Substitutions in a minibinder against a putative quinol monooxygenase

The target, a putative quinol monooxygenase from Micrococcales: MYSVWVTLQVIAERETHFREAIAANAAASITDEPGCLSFDVIELDPEKLVFAFYERYASPEAFHEAHRQTPHYCEWRKAVETDVVPGSQVVTTGNLWLQK

The starting minibinder, 87 residues long: SSAEEARKALYEYGKSVDESLVREILQSAYQVLKNRGFEKGRKKLKRAVEALLPEEVSEKVIEFLDKVKDESSFLKFLLETEKLLSQ

Folding the sequences together gives this model.
């Protein structure tokens, strides 16, 4: 299992478009990618529009290669260019070490 | 039955090789079932077992999935398999 944590800040005027874009990406990721096993979207700060995504993949390859080559990821990347504060997106990854 | 064969294959693989992966596949299919409906949930499970599990396991699960016709039978399969793995 491979975990992905994303944080970003949304441009206020773009909030509605952003929420639609991430909902579409999350839905397509879990439905259409056999290796995407979970995709949660979390509001860290509703006033400043800071979001986190917590994603789990079957392997590093399922994220770095398969997920990033999907049409829905390509559409998501376009939304990031217009809706997310430049420089605010941080992606952190790790392998599952302990699960109880 | 095809359901019993599929459940046994997932249980044996989970207990002997990778229980966490099998549980995550079942949970992912359950989430898709709840949020997107029976056909998408069934498709998710089929694609996940085909891509992530050995052929001898995935073939038995796919045989069940090709025969299941309704949400309640599919949901029962997911819940009973999860329960068995959690023992």
């Amino acid at each position: 299992m491979y975990s992905v944590w994303v944080t970003l800040q949304v441009i206020a005027e773009r909030e509605t478009h952003f929420r639609e874009a991430i909902a579409a990406n999350a839905a397509a990721s879990i439905t259409d990618e056999p290796g995407c096993l979970s995709f949660d979207v979390i509001e860290l700060d509703p006033e400043k529009l800071v979001f986190a995504f917590y994603e789990r993949y079957a392997s590093p390859e399922a994220f770095h290669e398969a997920h990033r080559q999907t049409p829905h990821y390509c559409e998501w990347r376009k939304a990031v260019e217009t809706d997310v504060v430049p420089g605010s997106q941080v992606v952190t990854t790790g392998n599952l070490w302990l699960q109880k | 039955s095809s359901a019993e064969e599929a459940r046994k294959a997932l249980y044996e693989y989970g207990k002997s090789v990778d229980e966490s992966l099998v549980r995550e596949i079942l949970q992912s299919a359950y989430q898709v079932l709840k949020n997107r409906g029976f056909e998408k949930g069934r498709k998710k499970l089929k694609r996940a077992v085909e891509a992530l599990l050995p052929e001898e396991v995935s073939e038995k699960v796919i045989e069940f999935l090709d025969k299941v016709k309704d949400e309640s039978s599919f949901l029962k399969f997911l819940l009973e398999t999860e329960k068995l793995l959690s023992q």

The site spans the target's helical I30–D32, the following loop, strand residues L37 and R56, and loop residues M1, A58 and Q99. The binder meets it with helices 2 and 3. All structures and binding effects here are computed, not measured. Each mutant is made from, and compared with, the template, the best design so far.

(1) S28W replaces a helix 2 serine that lies against target L37 and hydrogen-bonds to its backbone. Predicted affinity falls sharply. The model finds no reliable binding mode, probably because an indole is too large for the space beside the strand.

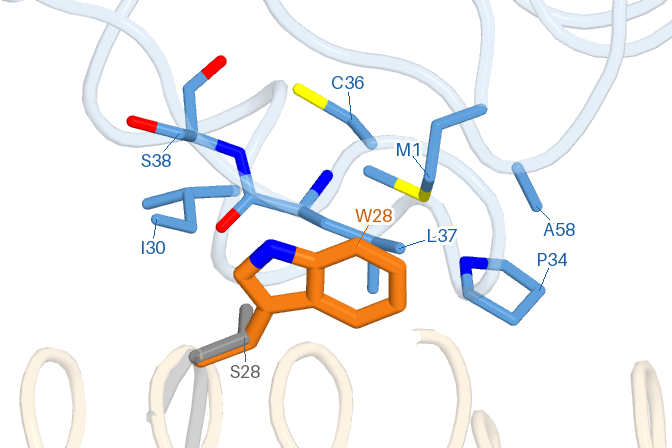
Binder substitution S28W near target I30, L37 and S38, with the old side chain gray, the new one orange and target residues blue. Dashes in these pictures mark polar contacts in a single prediction; the text counts only contacts that most of the models share.

(2) S28E gives the same serine's place beside target L37 to an acid. The mutant ranks far lower and has no dependable pose. A longer, charged side chain may be hard to accommodate against a leucine, suggesting that this position needs something small.

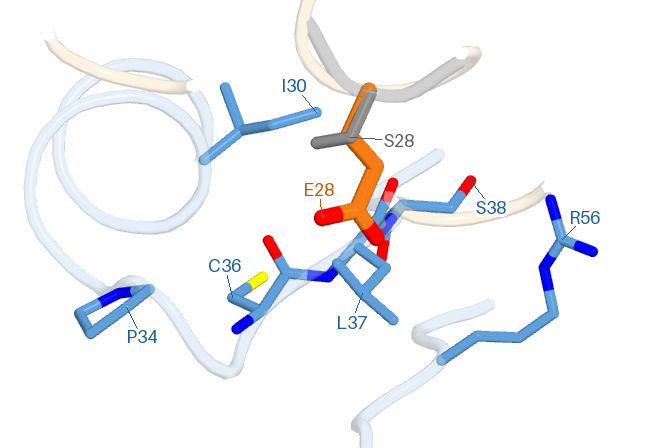
Binder substitution S28E near target C36, L37 and S38.

(3) E24R reverses a charge on helix 2, where the glutamate touches target M1 and L37, forms a salt bridge with R56 and hydrogen-bonds to Q99. Predicted affinity is about unchanged, and the template stays. The arginine rests against target M1, L37 and R56, despite sharing the last one's charge. The salt bridge appears dispensable, although new contacts from helix 2 to target I30 and T31 may compensate.

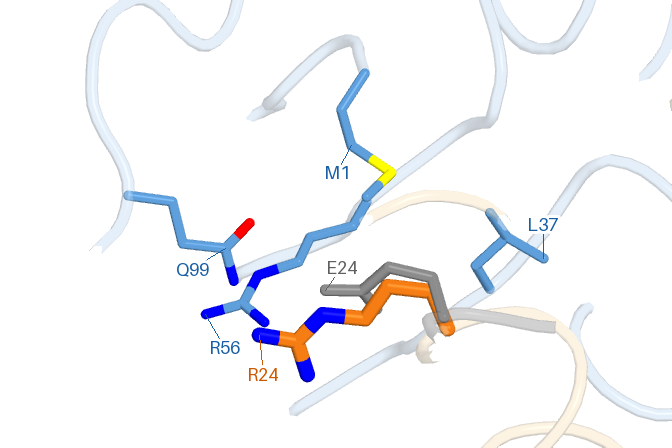
Binder substitution E24R with target M1, L37, R56 and Q99.

(4) K44N shortens a helix 3 lysine that touches target I30 and hydrogen-bonds to the backbone of I30, E33 and C36. The change is predicted to be severely damaging, leaving the complex uncertain. Lysine's charged amine suits a cluster of backbone carbonyls, which asparagine probably cannot reach.

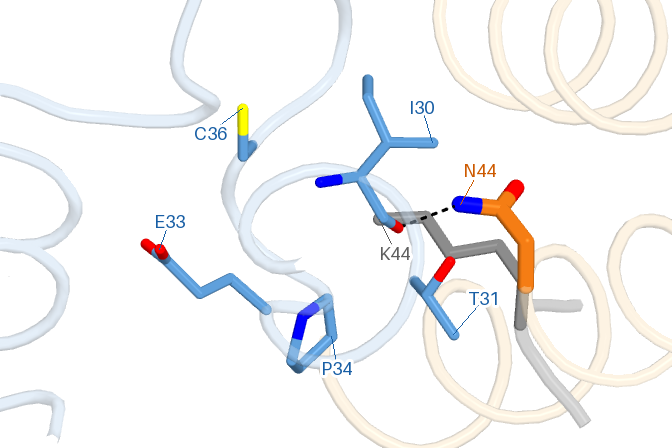
Binder substitution K44N near target I30, E33 and C36.

(5) K44Y puts a ring in place of that lysine and its bonds to the target backbone. By the model, this mutant is much less likely to bind, and no clear pose emerges. Tyrosine has reach, but its rigid ring and neutral hydroxyl seem poor substitutes for a flexible amine.

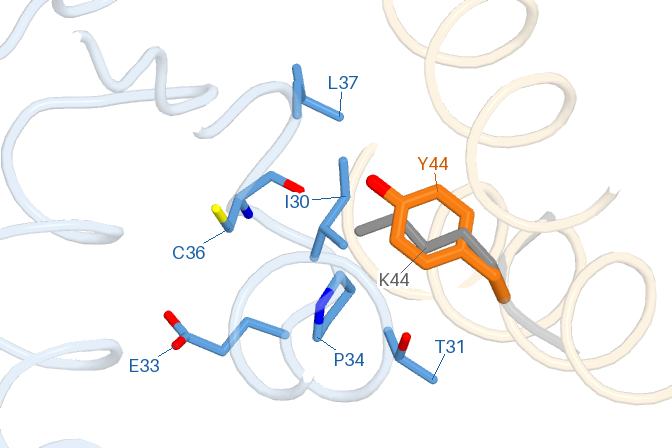
Binder substitution K44Y near target I30, E33, P34 and C36.

(6) L52D exchanges a helix 3 leucine that rests on target A58. Predicted affinity decreases steeply, and the binder cannot be placed with confidence. Aspartate presumably gives up a hydrophobic contact while bringing charge to a nonpolar patch.

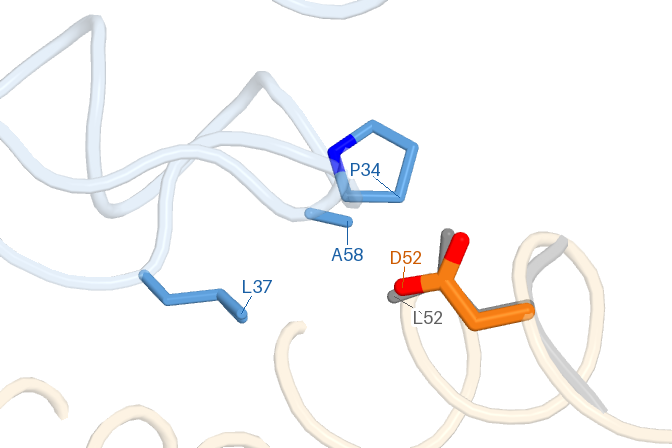
Binder substitution L52D near target P34, L37 and A58.

(7) L52F makes the same neighbor of target A58 aromatic. Predicted affinity rises, and L52F enters the template. The ring keeps A58 and extends to target P34 and G35, so broader nonpolar coverage is the likely benefit. Binder S28 loses its backbone hydrogen bond, which therefore seems inessential.

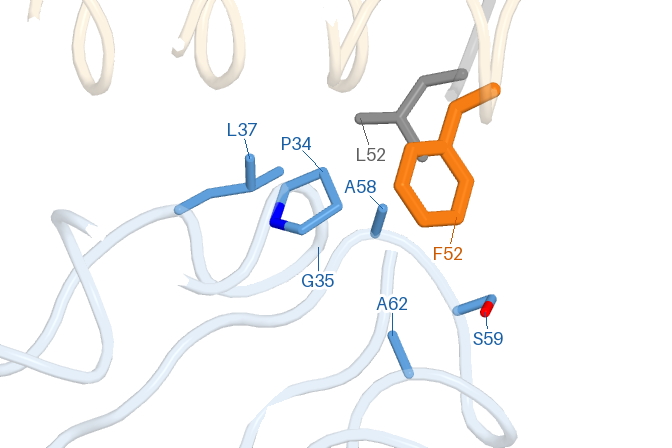
Binder substitution L52F with target P34, G35 and A58.

(8) K44R/R47Q alters the lysine bonded to the backbone of target I30, E33 and C36, and an arginine that touches target P34 and bonds to the D32 backbone. The pair ranks far lower, without a credible pose. A broad guanidinium may fit poorly where the amine sat, but the loss of binder R47 could also be responsible.

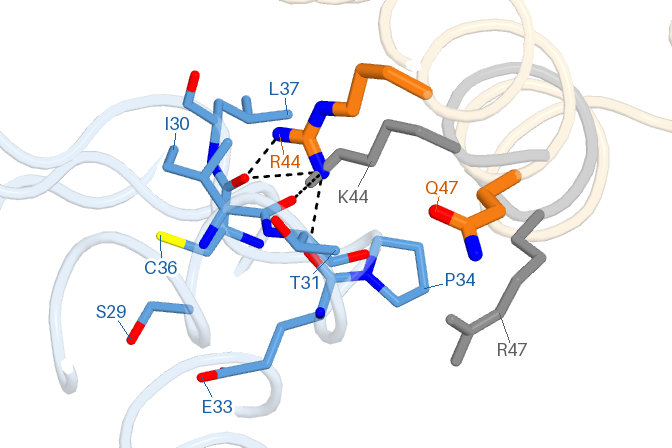
Binder substitutions K44R/R47Q near target I30, E33, P34 and C36.

(9) I25F/R47H/A48Y changes an isoleucine against target L37, the arginine at target D32 and P34, and an alanine that only grazes P34. Predicted affinity drops greatly, and the pose is unresolved. Rings at binder positions 25 and 48 could crowd the interface, though no substitution can be singled out.

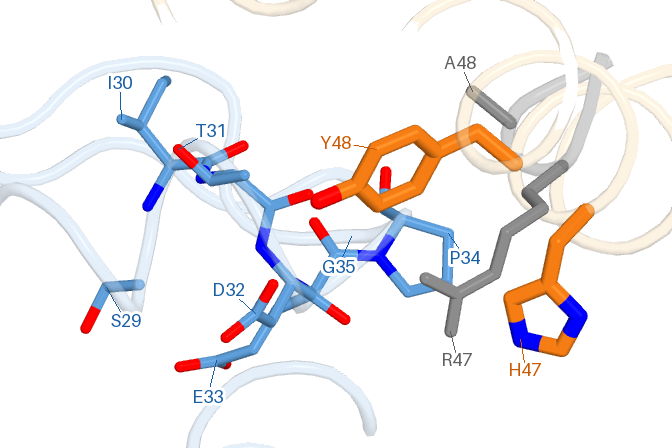
Binder substitutions R47H/A48Y near target D32, E33 and P34.

(10) A48N alone replaces the helix 3 alanine at the edge of target P34. The model makes binding much less likely and settles on no arrangement. Slight contact need not mean spare room: a larger, polar amide may sit badly beside the proline.

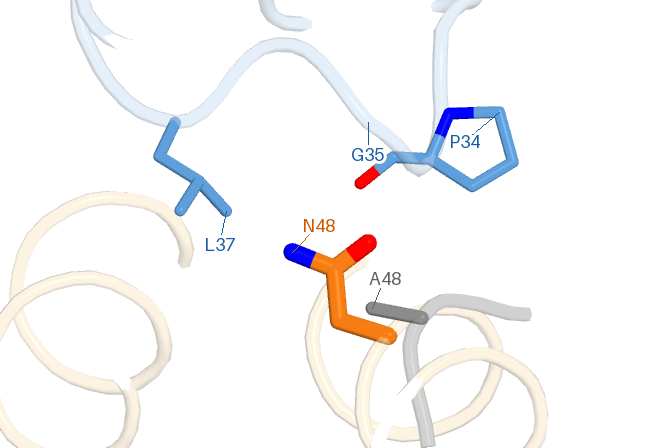
Binder substitution A48N near target P34, G35 and L37.

(11) L21F/N35F replaces, on helix 2, a leucine touching target A58 and an asparagine with no persistent target contact. Predicted affinity increases, and both are carried forward. Binder F21 spans target M1, L37 and A58, while binder F35 still has no lasting partner. Fuller coverage of this hydrophobic patch is a plausible cause, but neither substitution is tested alone.

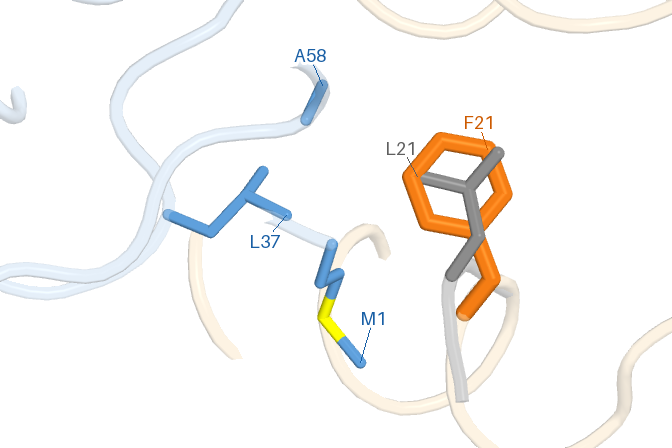
Binder substitution L21F with target M1, L37 and A58.

(12) E24N/K40Y/K44Y removes the glutamate paired with target R56, a lysine that brushes target T31, and the lysine bonded to the target backbone at I30, E33 and C36. The combination is predicted to be highly damaging and yields no trustworthy complex. K44Y, very costly by itself earlier, could account for this, so little is learned about the others.

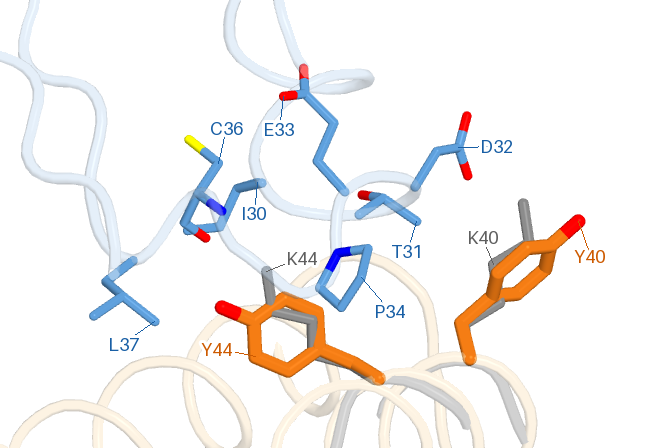
Binder substitutions K40Y/K44Y near target I30, T31, E33 and C36.

(13) E24A/Q27G trims the glutamate that contacts target M1, L37, R56 and Q99, and a glutamine with no steady partner. The pair is predicted to be tolerated, ranking about level, and is not retained. Binder A24 still touches target M1 and L37, though binder F21 loses M1. The salt bridge again looks optional, but opposing effects could be cancelling.

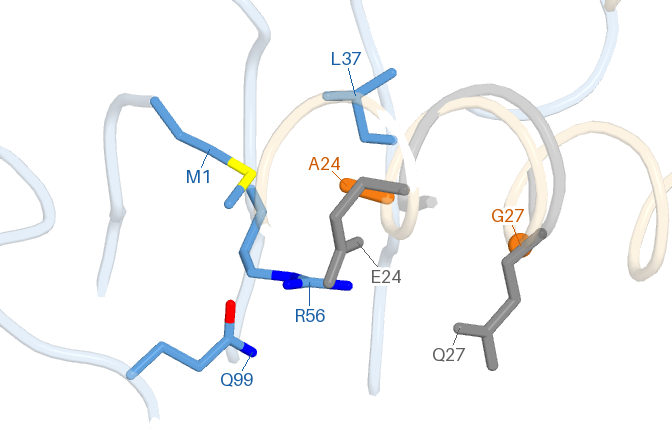
Binder substitutions E24A/Q27G with target M1, L37, R56 and Q99.

(14) V32G/R47H/F52L replaces a valine against target I30 and T31, the arginine at target D32 and P34, and the phenylalanine covering target P34, G35 and A58. The mutant ranks higher and becomes the template. Each new residue contacts less: the glycine only skims I30 and T31, histidine keeps just P34, and leucine just A58. Elsewhere, binder Q31 bonds to the backbone of target F39, and binder F35 reaches target A26 and A27. Removing the valine may let helix 2 settle closer, although the credit cannot be divided.

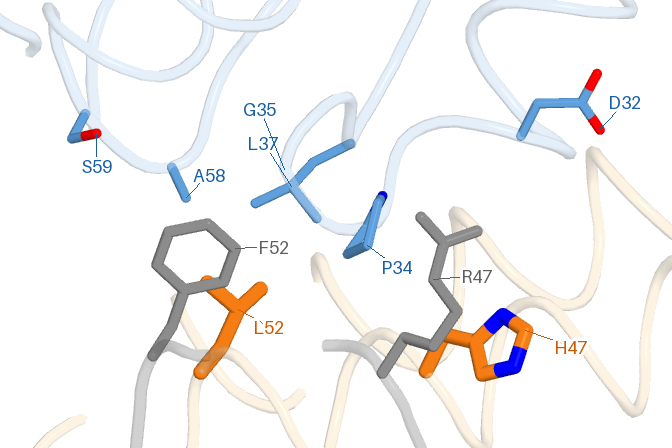
Binder substitutions R47H/F52L with target D32, P34, G35 and A58.

(15) I25V takes a methyl group from a helix 2 isoleucine now only lightly in contact with target L37. Predicted affinity falls a long way. Valine makes the same faint contact, so the interface offers no explanation. The isoleucine may instead support the binder's own helical packing.

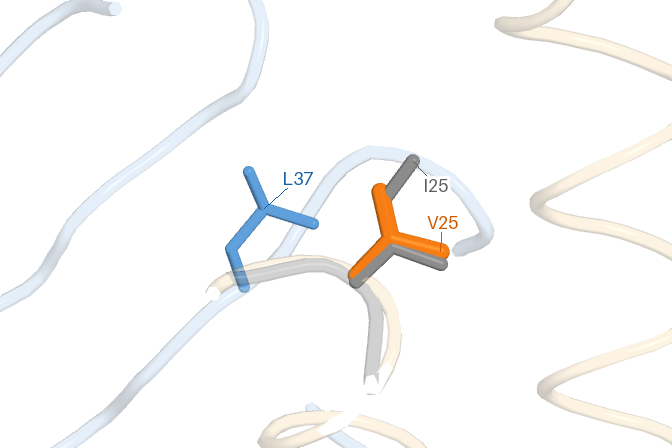
Binder substitution I25V beside target L37.

(16) E24A, now by itself, removes the glutamate that touches target M1 and L37 and bonds to R56 and Q99. It is predicted to be advantageous and joins the template. Alanine keeps the nonpolar contacts, while binder S20 gains a hydrogen bond to target Q99 and binder Q31 one to target D40. Binder K40 loses a salt bridge with target D32. A small, helix-favoring residue may suit M1 and L37 better than an acid does. The earlier neutral result could reflect either Q27G or the different template.

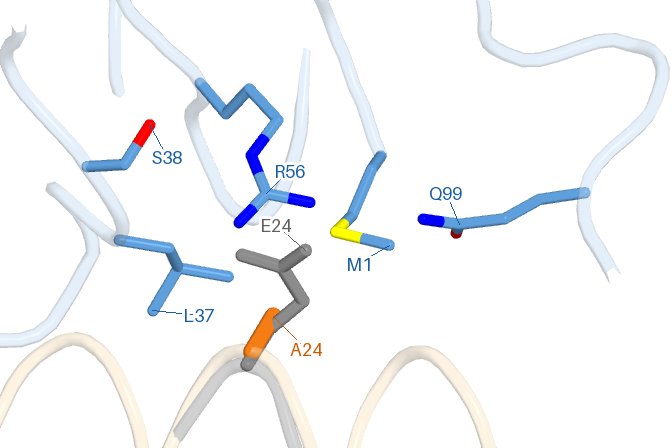
Binder substitution E24A with target M1, L37, R56 and Q99.

(17) S28D/K44E places acids at the serine beside target L37 and at the lysine bonded to the target's I30, E33 and C36 backbone. Binding becomes far less likely by the model, with no well-defined pose. Either could suffice: a carboxylate cannot donate hydrogen bonds to carbonyls, and position 28 has already responded badly to an acid.

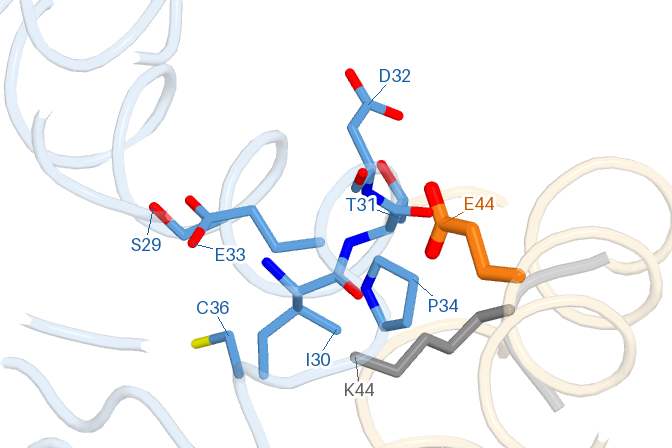
Binder substitution K44E near target I30, E33 and C36.

(18) F21R/A48V replaces the ring across target M1, L37 and A58 and the alanine bordering target P34. Predicted affinity decreases markedly, and the binding mode is indeterminate. Charge on the hydrophobic patch, crowding at the proline, or both may be responsible.

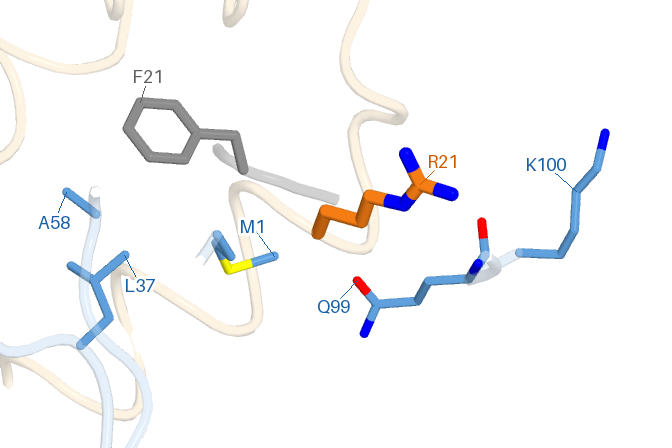
Binder substitution F21R near target M1, L37 and A58.

The best design is mutant 16, which carries L21F/E24A/V32G/N35F/R47H and ranks far above the start, with a confidently predicted interface: SSAEEARKALYEYGKSVDESFVRAILQSAYQGLKFRGFEKGRKKLKHAVEALLPEEVSEKVIEFLDKVKDESSFLKFLLETEKLLSQ

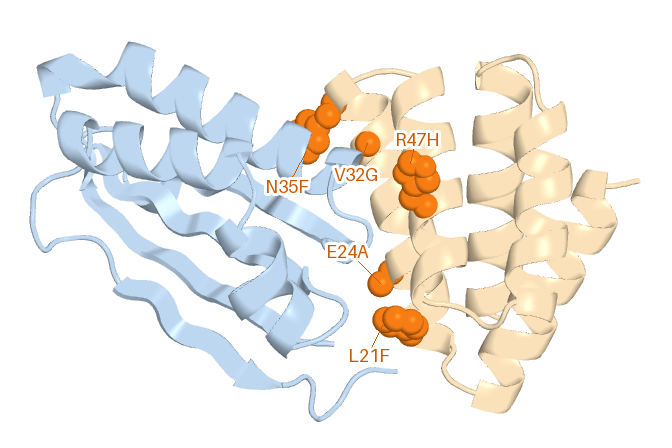
The final complex, with the target pale blue, the binder pale orange and side chains that differ from the start as orange spheres.

The predictions favor a lysine at binder position 44, bonded to the backbone of target I30, E33 and C36; every mutant lacking it ranks far lower. Over the target's M1, L37 and A58 they favor nonpolar side chains: phenylalanine at binder 21, alanine at 24, and leucine or phenylalanine at 52. A salt bridge to target R56 appears unnecessary.

Small residues are preferred at binder 28 and 48, facing target L37 and P34, as is isoleucine at 25 despite its slight contact. Glycine at binder 32, phenylalanine at 35 and histidine at 47 succeed only in combinations, with F35 ending up against target A26, A27 and I30. Binder S20, Q27, Q31 and R36 supply polar contacts to target Q99, R56, F39/D40 and T31/D32 respectively, though none is tested alone. The model argues against replacing binder K44, shortening I25, enlarging positions 28 or 48, and putting an acid at 28 or 52.